The starting design is a 75-residue minibinder that lays three of its strands and a connecting loop against the target, a PAS domain-containing protein from Dongia. All structures and binding effects here are predictions, not measurements.

Target sequence: MEILLDIPLDQVQSPLIKQFHAYWESKKHGRAMPSWQDIDPGELRLLLPNMLVVGIEHDPFRVFYRLIGTRVVQFRNELTGRYLDEITEFPEAVRQDLAKEYQLVCSRRTPTFSKDFLSTKYGNTVTFFGSIFPLSSDGDTVDRCIAVEDYEGQNPEDIAPTETKRGYGRKTQGSP

Starting design: MTTTERKKGPVLIRYEKDGDQARLTLISPAGNTITFEGKIRRYHVMVDERDLEAIVLVFYLDGSAEAERFPLDAQ

Here is the predicted structure of the unmutated complex.
Amino acid sequence: MEILLDIPLDQVQSPLIKQFHAYWESKKHGRAMPSWQDIDPGELRLLLPNMLVVGIEHDPFRVFYRLIGTRVVQFRNELTGRYLDEITEFPEAVRQDLAKEYQLVCSRRTPTFSKDFLSTKYGNTVTFFGSIFPLSSDGDTVDRCIAVEDYEGQNPEDIAPTETKRGYGRKTQGSP
Amino acid sequence: MTTTERKKGPVLIRYEKDGDQARLTLISPAGNTITFEGKIRRYHVMVDERDLEAIVLVFYLDGSAEAERFPLDAQ
């Protein structure tokens, strides 16, 4: 089952993503996008474990992992301090698909939402929702994104080993 | 009473626990500090070495939480 990209917000069954969407909208203050400095971690304390913050570079386009919440690390490992295009443990197709999501968000300057399906080691499939929200320090050019990924109550140890082909790798040492 | 110290990137993290009561202290290389006290259930420190800042998230036994930006450079 393939990931569903750029789905409408009304198809996102994630209270976390809907909460952050409302928060992101509230910080626009008449601009197209908030800046990173408009984001207050104290207001987002319950969302932070599920968040990623990436830097966006242009010409050439590059995505840099700046901050990764502890819940995201459990599912995707620690990626802080790395460029997406240099994460060789992700298959090339995965890196390309992620880059396309960020490029879409950066070009249209509005959020994108996704629905993914992960196999478990028990043979069933579980759903999670993703989102990417653009930020800008000058009100025009996207220079950061916040991703929010809702794994619900899933245990990262239950995700099938074959999902590493999709970038859901965990080191067996240090498993939760 | 237990005391642990560890590093995450450039940040020194000191955690002192006596029963349910704990004290969490972060110390930057520039000497900045931030301290959280209470009945801490767990905490998380996220470090951005390019912006020289961290975000600290603390969960308390009563279900409350707090989070703060923690600058790592001289202020």

One end of the interface is charged. Binder Asp48 and Asp51 form salt bridges with target Arg66, Asp51 also reaches target Arg144, and binder Arg50 pairs with target Glu57. Further along, binder Ile55 and Leu57 cover a mostly nonpolar surface that includes target Trp36, Pro41, Pro49 and Leu67, while binder Arg69 hydrogen-bonds to the target backbone.

## Design 1: Phe59Arg

Phe59Arg, placed in the starting design, shifts predicted binding favorably. On binder strand 6, the phenylalanine only grazes target Leu46 and Pro49. The arginine just brushes Pro49, and binder Ala65 loses its packing against target Arg45, so the contacts don't explain the gain. Possibly a charged side chain suits this rim position better than a poorly buried ring. This becomes the current lead.

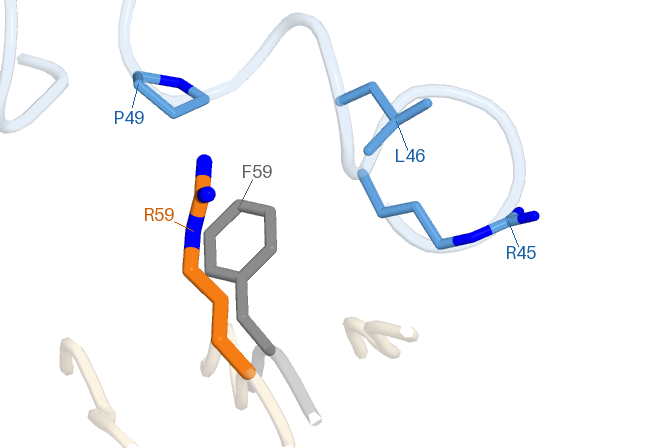
Phe59Arg, with the old side chain in gray, the new one in orange, and target Arg45, Leu46 and Pro49 in blue. Here and below, any dashes link polar atoms that lie close in one sampled model; the text goes by what most predictions agree on, which may be fewer bonds.

## Design 2: His44Met

With His44Met, the binder's modelled hold on the target is essentially unchanged. The histidine on strand 5 meets only target Thr70, whereas the flexible, nonpolar methionine also reaches Leu48, Pro49 and Gly69. Binder Met46 picks up target Leu67 and Ile68, and binder Leu57 picks up target Leu48. The broader contact brings no clear benefit, and the current lead stays.

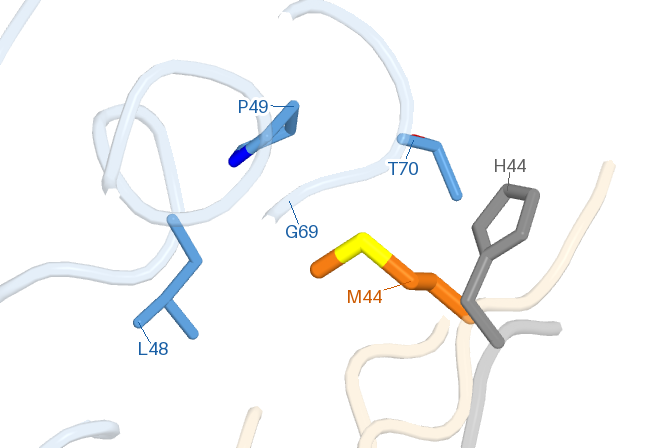
His44Met beside target Leu48, Pro49, Gly69 and Thr70.

## Design 3: Phe36Tyr+His44Met

Consider Phe36Tyr+His44Met. Relative to the current lead, predicted affinity is raised. Met44 brings the same added packing as before, while binder Glu53 loses its hydrogen bond to target Trp36 and binder Ala67 comes off target Arg45.

Since His44Met alone is neutral, the tyrosine appears to matter, either by itself or together with the methionine. The contacts don't show how, because binder position 36, on strand 4, has no lasting contact with the target in either form. Both changes join Phe59Arg in the current lead.

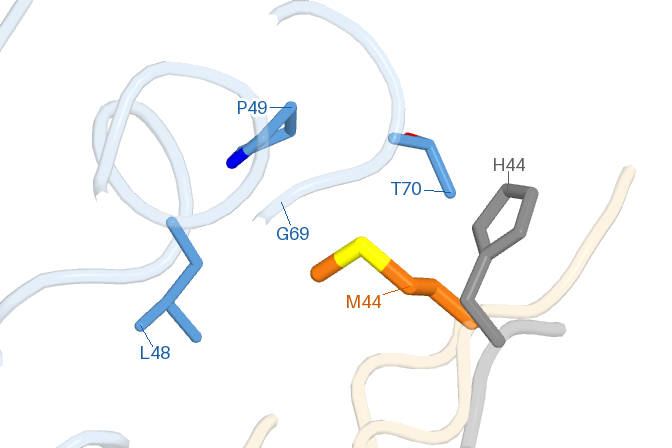
The His44Met change of this pair, with target Leu48, Pro49, Gly69 and Thr70.

## Design 4: Gln21Glu

For Gln21Glu, computed binding holds. This change adds a negative charge on binder strand 3, where neither the amide nor the acid engages the target. It is not carried forward.

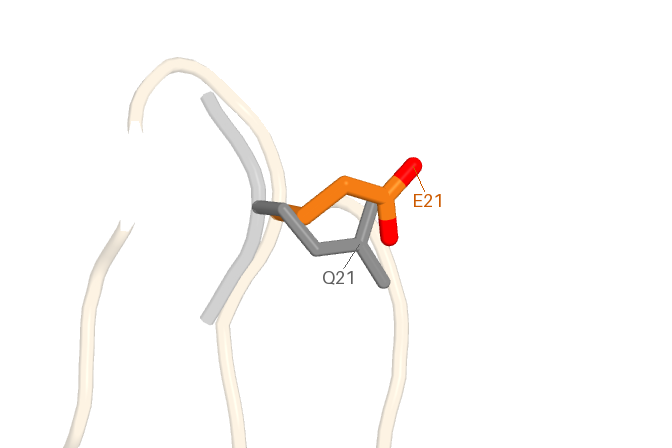
Gln21Glu, with no target residue near enough to draw.

## Design 5: Lys7Met

The call for Lys7Met is that predicted binding is flat. Neither side chain at this strand 1 position settles against the target, so the methionine presumably has no target surface to bury. The current lead keeps Lys7.

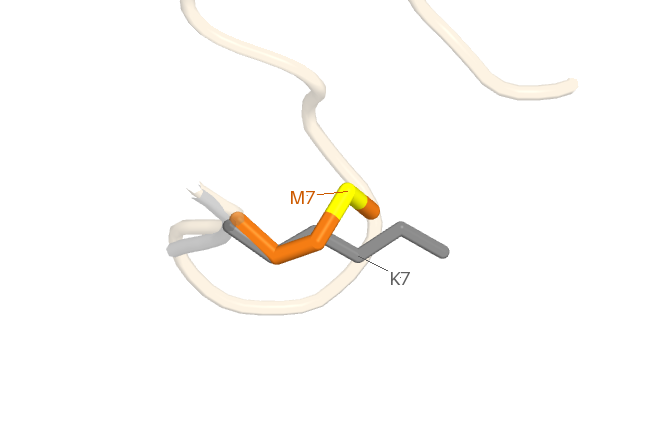
Lys7Met, too far from the target for any of its residues to appear.

## Design 6: Asp48Glu

Placing Asp48Glu in the current lead shifts predicted binding sharply for the worse. In the lead, this strand 5 aspartate rests against target Arg66 and Leu67 and forms salt bridges with both Arg66 and Arg144. Glutamate loses the Arg144 bridge, and binder Leu57 loses target Leu48, although the Glu53 and Ala67 contacts dropped in design 3 return. The charge is the same, so the extra methylene probably puts the carboxylate where it cannot serve both arginines. Asp48 stays.

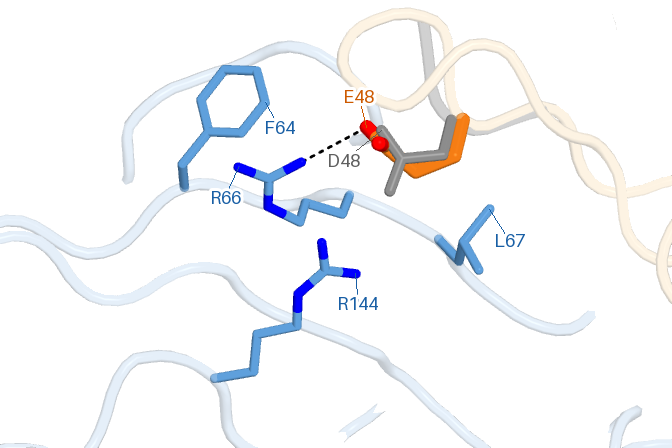
Asp48Glu among target Phe64, Arg66, Leu67 and Arg144.

## Design 7: Tyr15Ile

With Tyr15Ile, the expected grip on the target stays about the same. A branched aliphatic side chain replaces a ring on binder strand 2, and neither makes persistent contact with the target. The change is not kept.

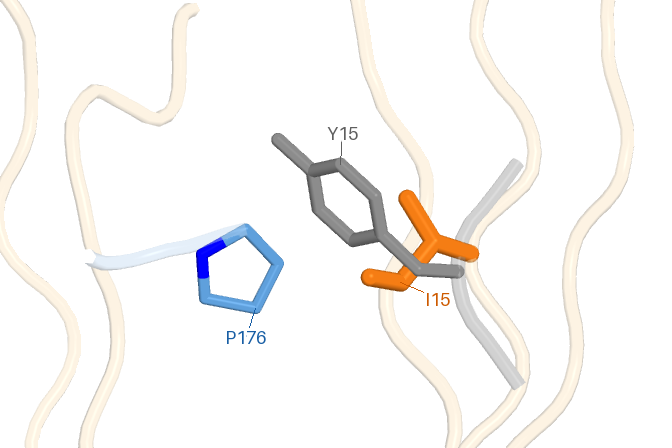
Tyr15Ile, shown with target Pro176.

## Design 8: Asp48Lys+Ala65Ser

Take Asp48Lys+Ala65Ser. Predicted affinity falls far below that of the current lead. The binder cannot be placed reliably on the target, so its new contacts are unknown. In the lead, Asp48 pairs with target Arg66 and Arg144, and Ala65 on strand 7 lies against target Arg45 and makes a backbone hydrogen bond to it. Repulsion between lysine and the arginine pair is a plausible cause, but the serine's share can't be separated out. Neither change is kept.

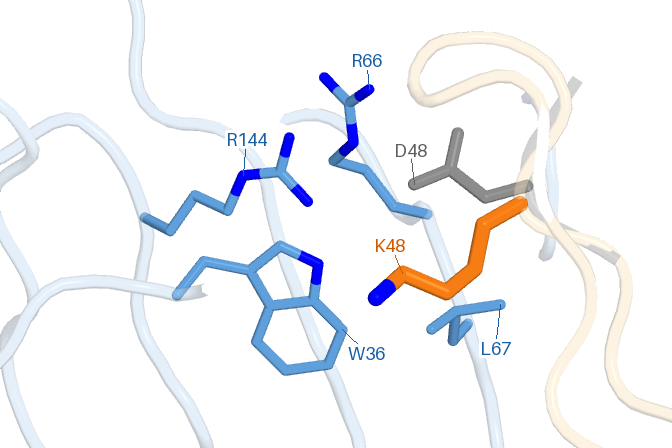
Asp48Lys laid onto the earlier design's pose, with target Trp36, Arg66, Leu67 and Arg144.

## Design 9: Lys7Met+Ala74Pro

Under Lys7Met+Ala74Pro, modelled binding holds steady. Proline restricts the backbone in the loop at the binder's C-terminus, but neither position has a stable target contact before or after. The current lead stands.

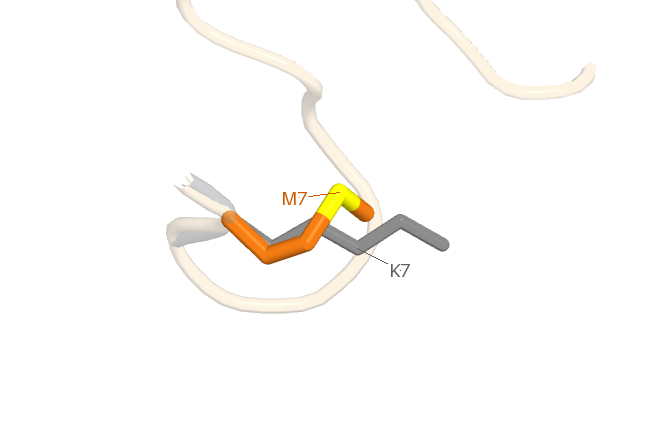
The Lys7Met change of this pair, with no target residue in drawing range.

## Design 10: Leu57Met+Arg69Glu

The prediction for Leu57Met+Arg69Glu is that binding is down, and by a lot. Methionine on strand 6 touches the same target residues as leucine: Arg45, Leu48 and Pro49. On strand 7, glutamate keeps contact with target Pro41 but gives up the arginine's packing against Trp36 and its hydrogen bonds to the backbone of Trp36 and Ile39. Binder Ile55 also loses target Leu48 and Leu67, and binder Ala65 loses its hydrogen bond to target Arg45.

A carboxylate cannot donate hydrogen bonds to backbone carbonyls, which makes Arg69Glu a reasonable suspect, though neither change is tested alone. Both are dropped.

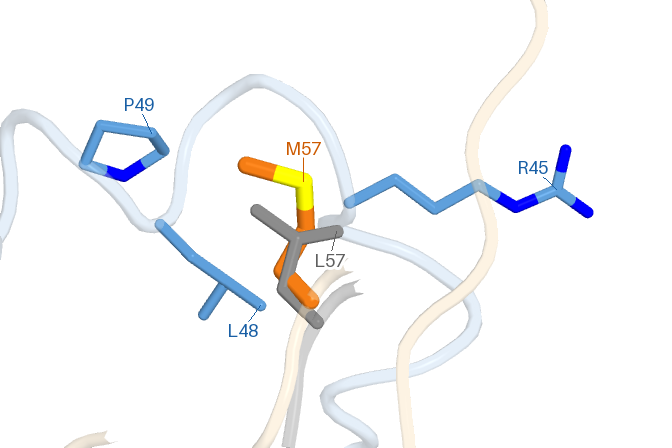
The Leu57Met change of this pair, with target Arg45, Leu48 and Pro49.

## Design 11: Asp48Tyr

Asp48Tyr, put into the current lead, gives a large unfavorable shift in predicted binding. No trustworthy bound arrangement emerges. A bulky, neutral ring cannot replace the salt bridges to target Arg66 and Arg144, and together with the glutamate and lysine variants it suggests that this site needs both negative charge and short reach. The lead is unchanged.

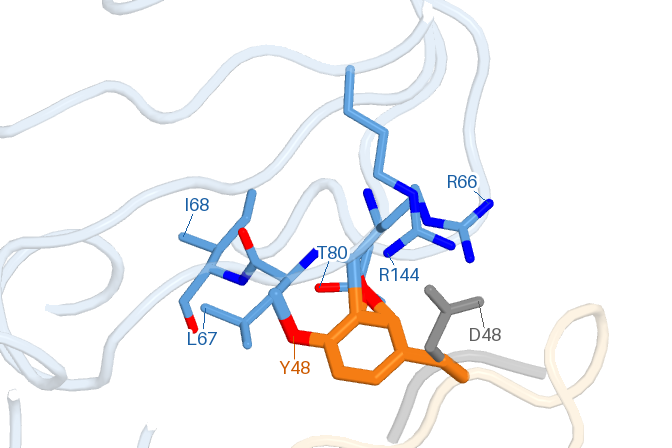
Asp48Tyr with target Arg66, Leu67, Ile68, Thr80 and Arg144.

## Design 12: Arg50Trp+Asp51Val

With Arg50Trp+Asp51Val, the computed hold on the target loosens greatly. In the lead's loop, Arg50 pairs with target Glu57, hydrogen-bonds to Tyr83 and lies along Phe64, Arg66 and Tyr83. Tryptophan meets only target Phe64 and Gly81. Valine merely skims target Arg66 and Arg144, where Asp51 makes salt bridges, and binder Asp48 loses its own bridge to Arg144. Nonpolar side chains seem a poor match for this charged patch, though the cost can't be split between them. Neither is kept.

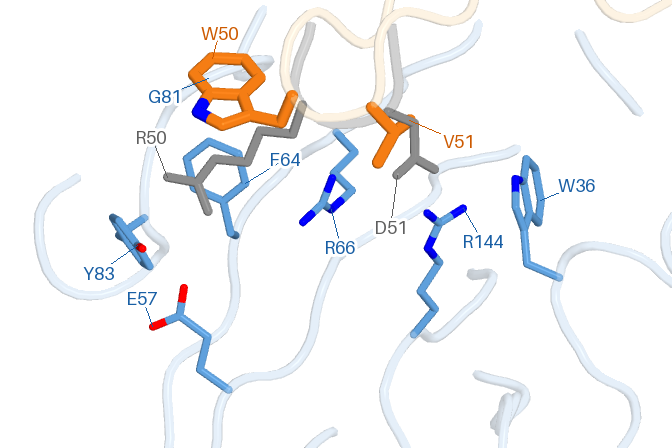
Arg50Trp+Asp51Val with target residues including Glu57, Phe64, Arg66, Gly81, Tyr83 and Arg144.

## Design 13: Arg69Phe

Consider Arg69Phe. Against the current lead, predicted affinity is lowered. The ring still sits against target Trp36 and Pro41, but the hydrogen bonds to the backbone of Trp36 and Ile39 are gone. New contacts from binder Met46 to target Leu48 and from binder Glu53 to target Trp36 don't compensate. Glutamate at position 69 loses the same bonds, which suggests that the arginine matters as a donor and not just for its bulk. Arg69 stays.

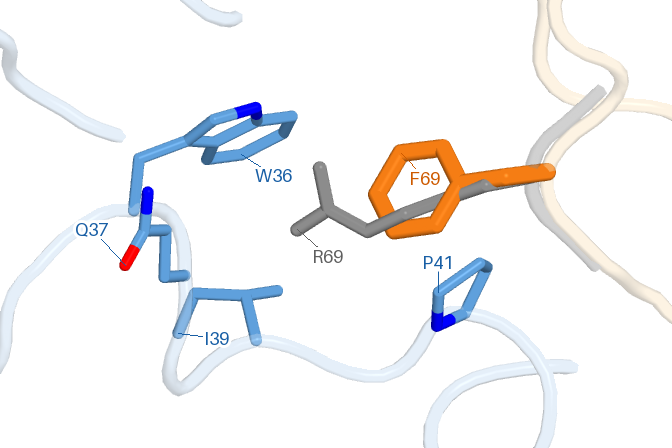
Arg69Phe next to target Trp36, Gln37, Ile39 and Pro41.

## Design 14: Leu57His

For Leu57His, modelled binding worsens. Histidine keeps the leucine's contacts with target Arg45, Leu48 and Pro49 and adds a hydrogen bond to the Arg45 backbone. Binder Ala67 gains contact with that arginine, while binder Ile55 loses target Leu48. Putting a polar ring on this largely nonpolar surface may cost more in lost hydration than the new bond repays. The lead keeps Leu57.

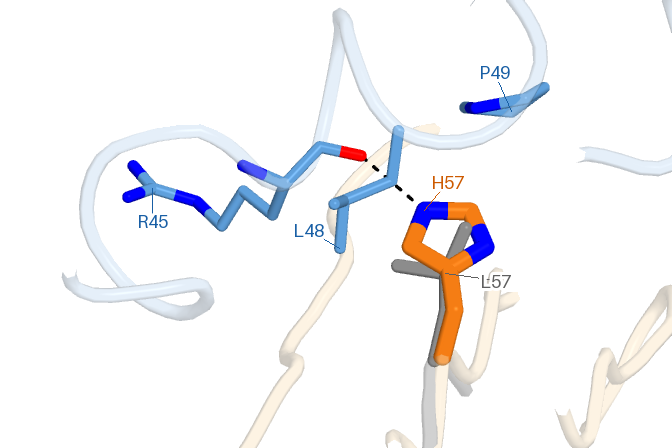
Leu57His against target Arg45, Leu48 and Pro49.

## Design 15: Arg59Trp

The call for Arg59Trp is that predicted binding is far down. In the current lead the arginine only grazes target Leu46, whereas tryptophan settles onto Pro49. Binder Glu53 regains its bond to target Trp36, and binder Ala65 loses its packing against target Arg45. These small shifts don't explain so large a drop. Still, both aromatics seen here do worse than arginine, so this edge may prefer a flexible, charged side chain. Arg59 stays.

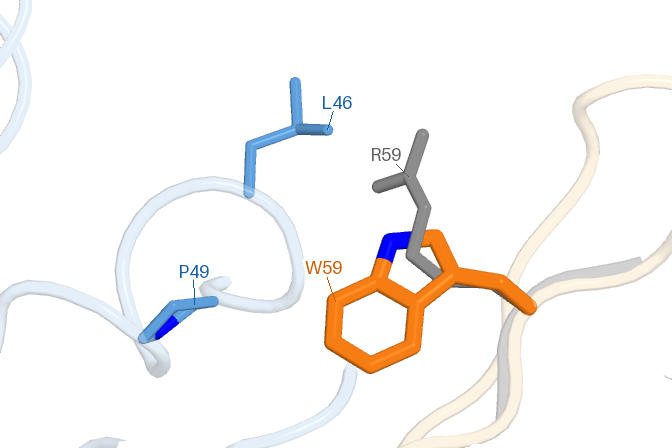
Arg59Trp near target Leu46 and Pro49.

## Design 16: Arg6Leu

Arg6Leu, placed in the current lead, leaves predicted binding about where it was. Neither side chain on binder strand 1 holds a contact with the target. Binder Ile55 loses target Leu48 at no evident cost, and the change is not adopted.

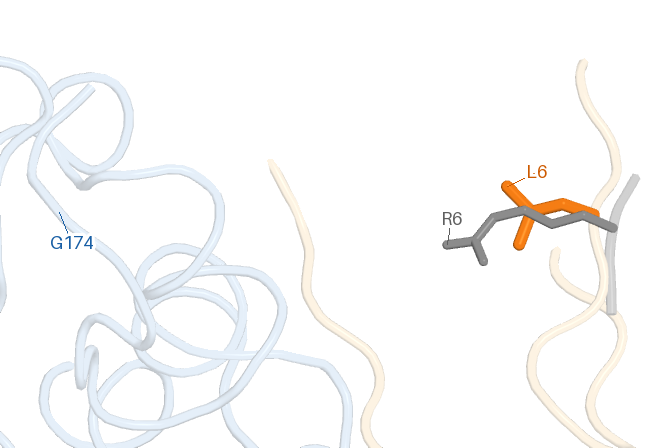
Arg6Leu, shown with target Gly174.

## The best design and what the target wants

The best overall is design 3, which carries Phe36Tyr+His44Met+Phe59Arg. It is predicted to bind far better than the starting design, and its interface is modelled with confidence.

Final design: MTTTERKKGPVLIRYEKDGDQARLTLISPAGNTITYEGKIRRYMVMVDERDLEAIVLVRYLDGSAEAERFPLDAQ

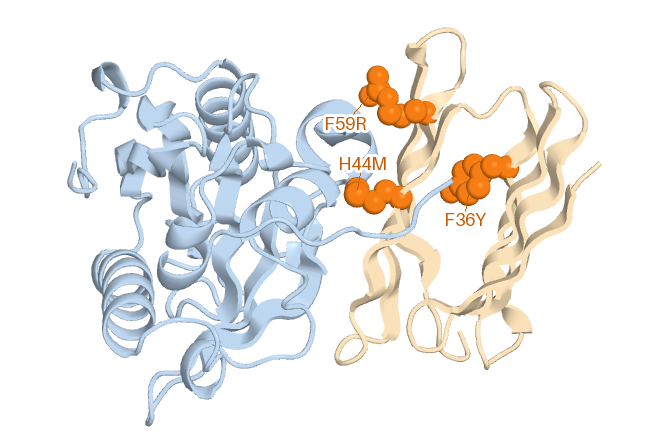
The whole final complex, with the target in pale blue, the binder in pale orange, and the side chains that differ from the start as orange spheres.

At the charged end, the predictions favor short acids at binder positions 48 and 51, facing target Arg66 and Arg144, with an arginine at 50 to meet target Glu57 and Tyr83. The evidence is clearest for Asp48, where even glutamate does badly, since 50 and 51 are only changed together.

Across the nonpolar surface, they favor leucine at binder position 57, alongside hydrophobic Ile55, Met46 and Met44, although Met44 helps only in company with binder Tyr36. On strand 7, Ala65 and Ala67 make backbone hydrogen bonds to target Arg45 and Gly42, and position 69 does best with an arginine that can donate to the backbone of target Trp36 and Ile39. Arginine is also preferred at the rim, at binder position 59.

The predictions argue against a longer or non-acidic residue at binder position 48, a nonpolar pair at 50 and 51, histidine at 57, aromatics at 59, and loss of the donor at 69. The changes tried at positions 6, 7, 15, 21 and 74 make little difference. Added contact alone is a poor guide on this target, where predicted binding seems to depend more on matching charge, reach and polarity to each patch.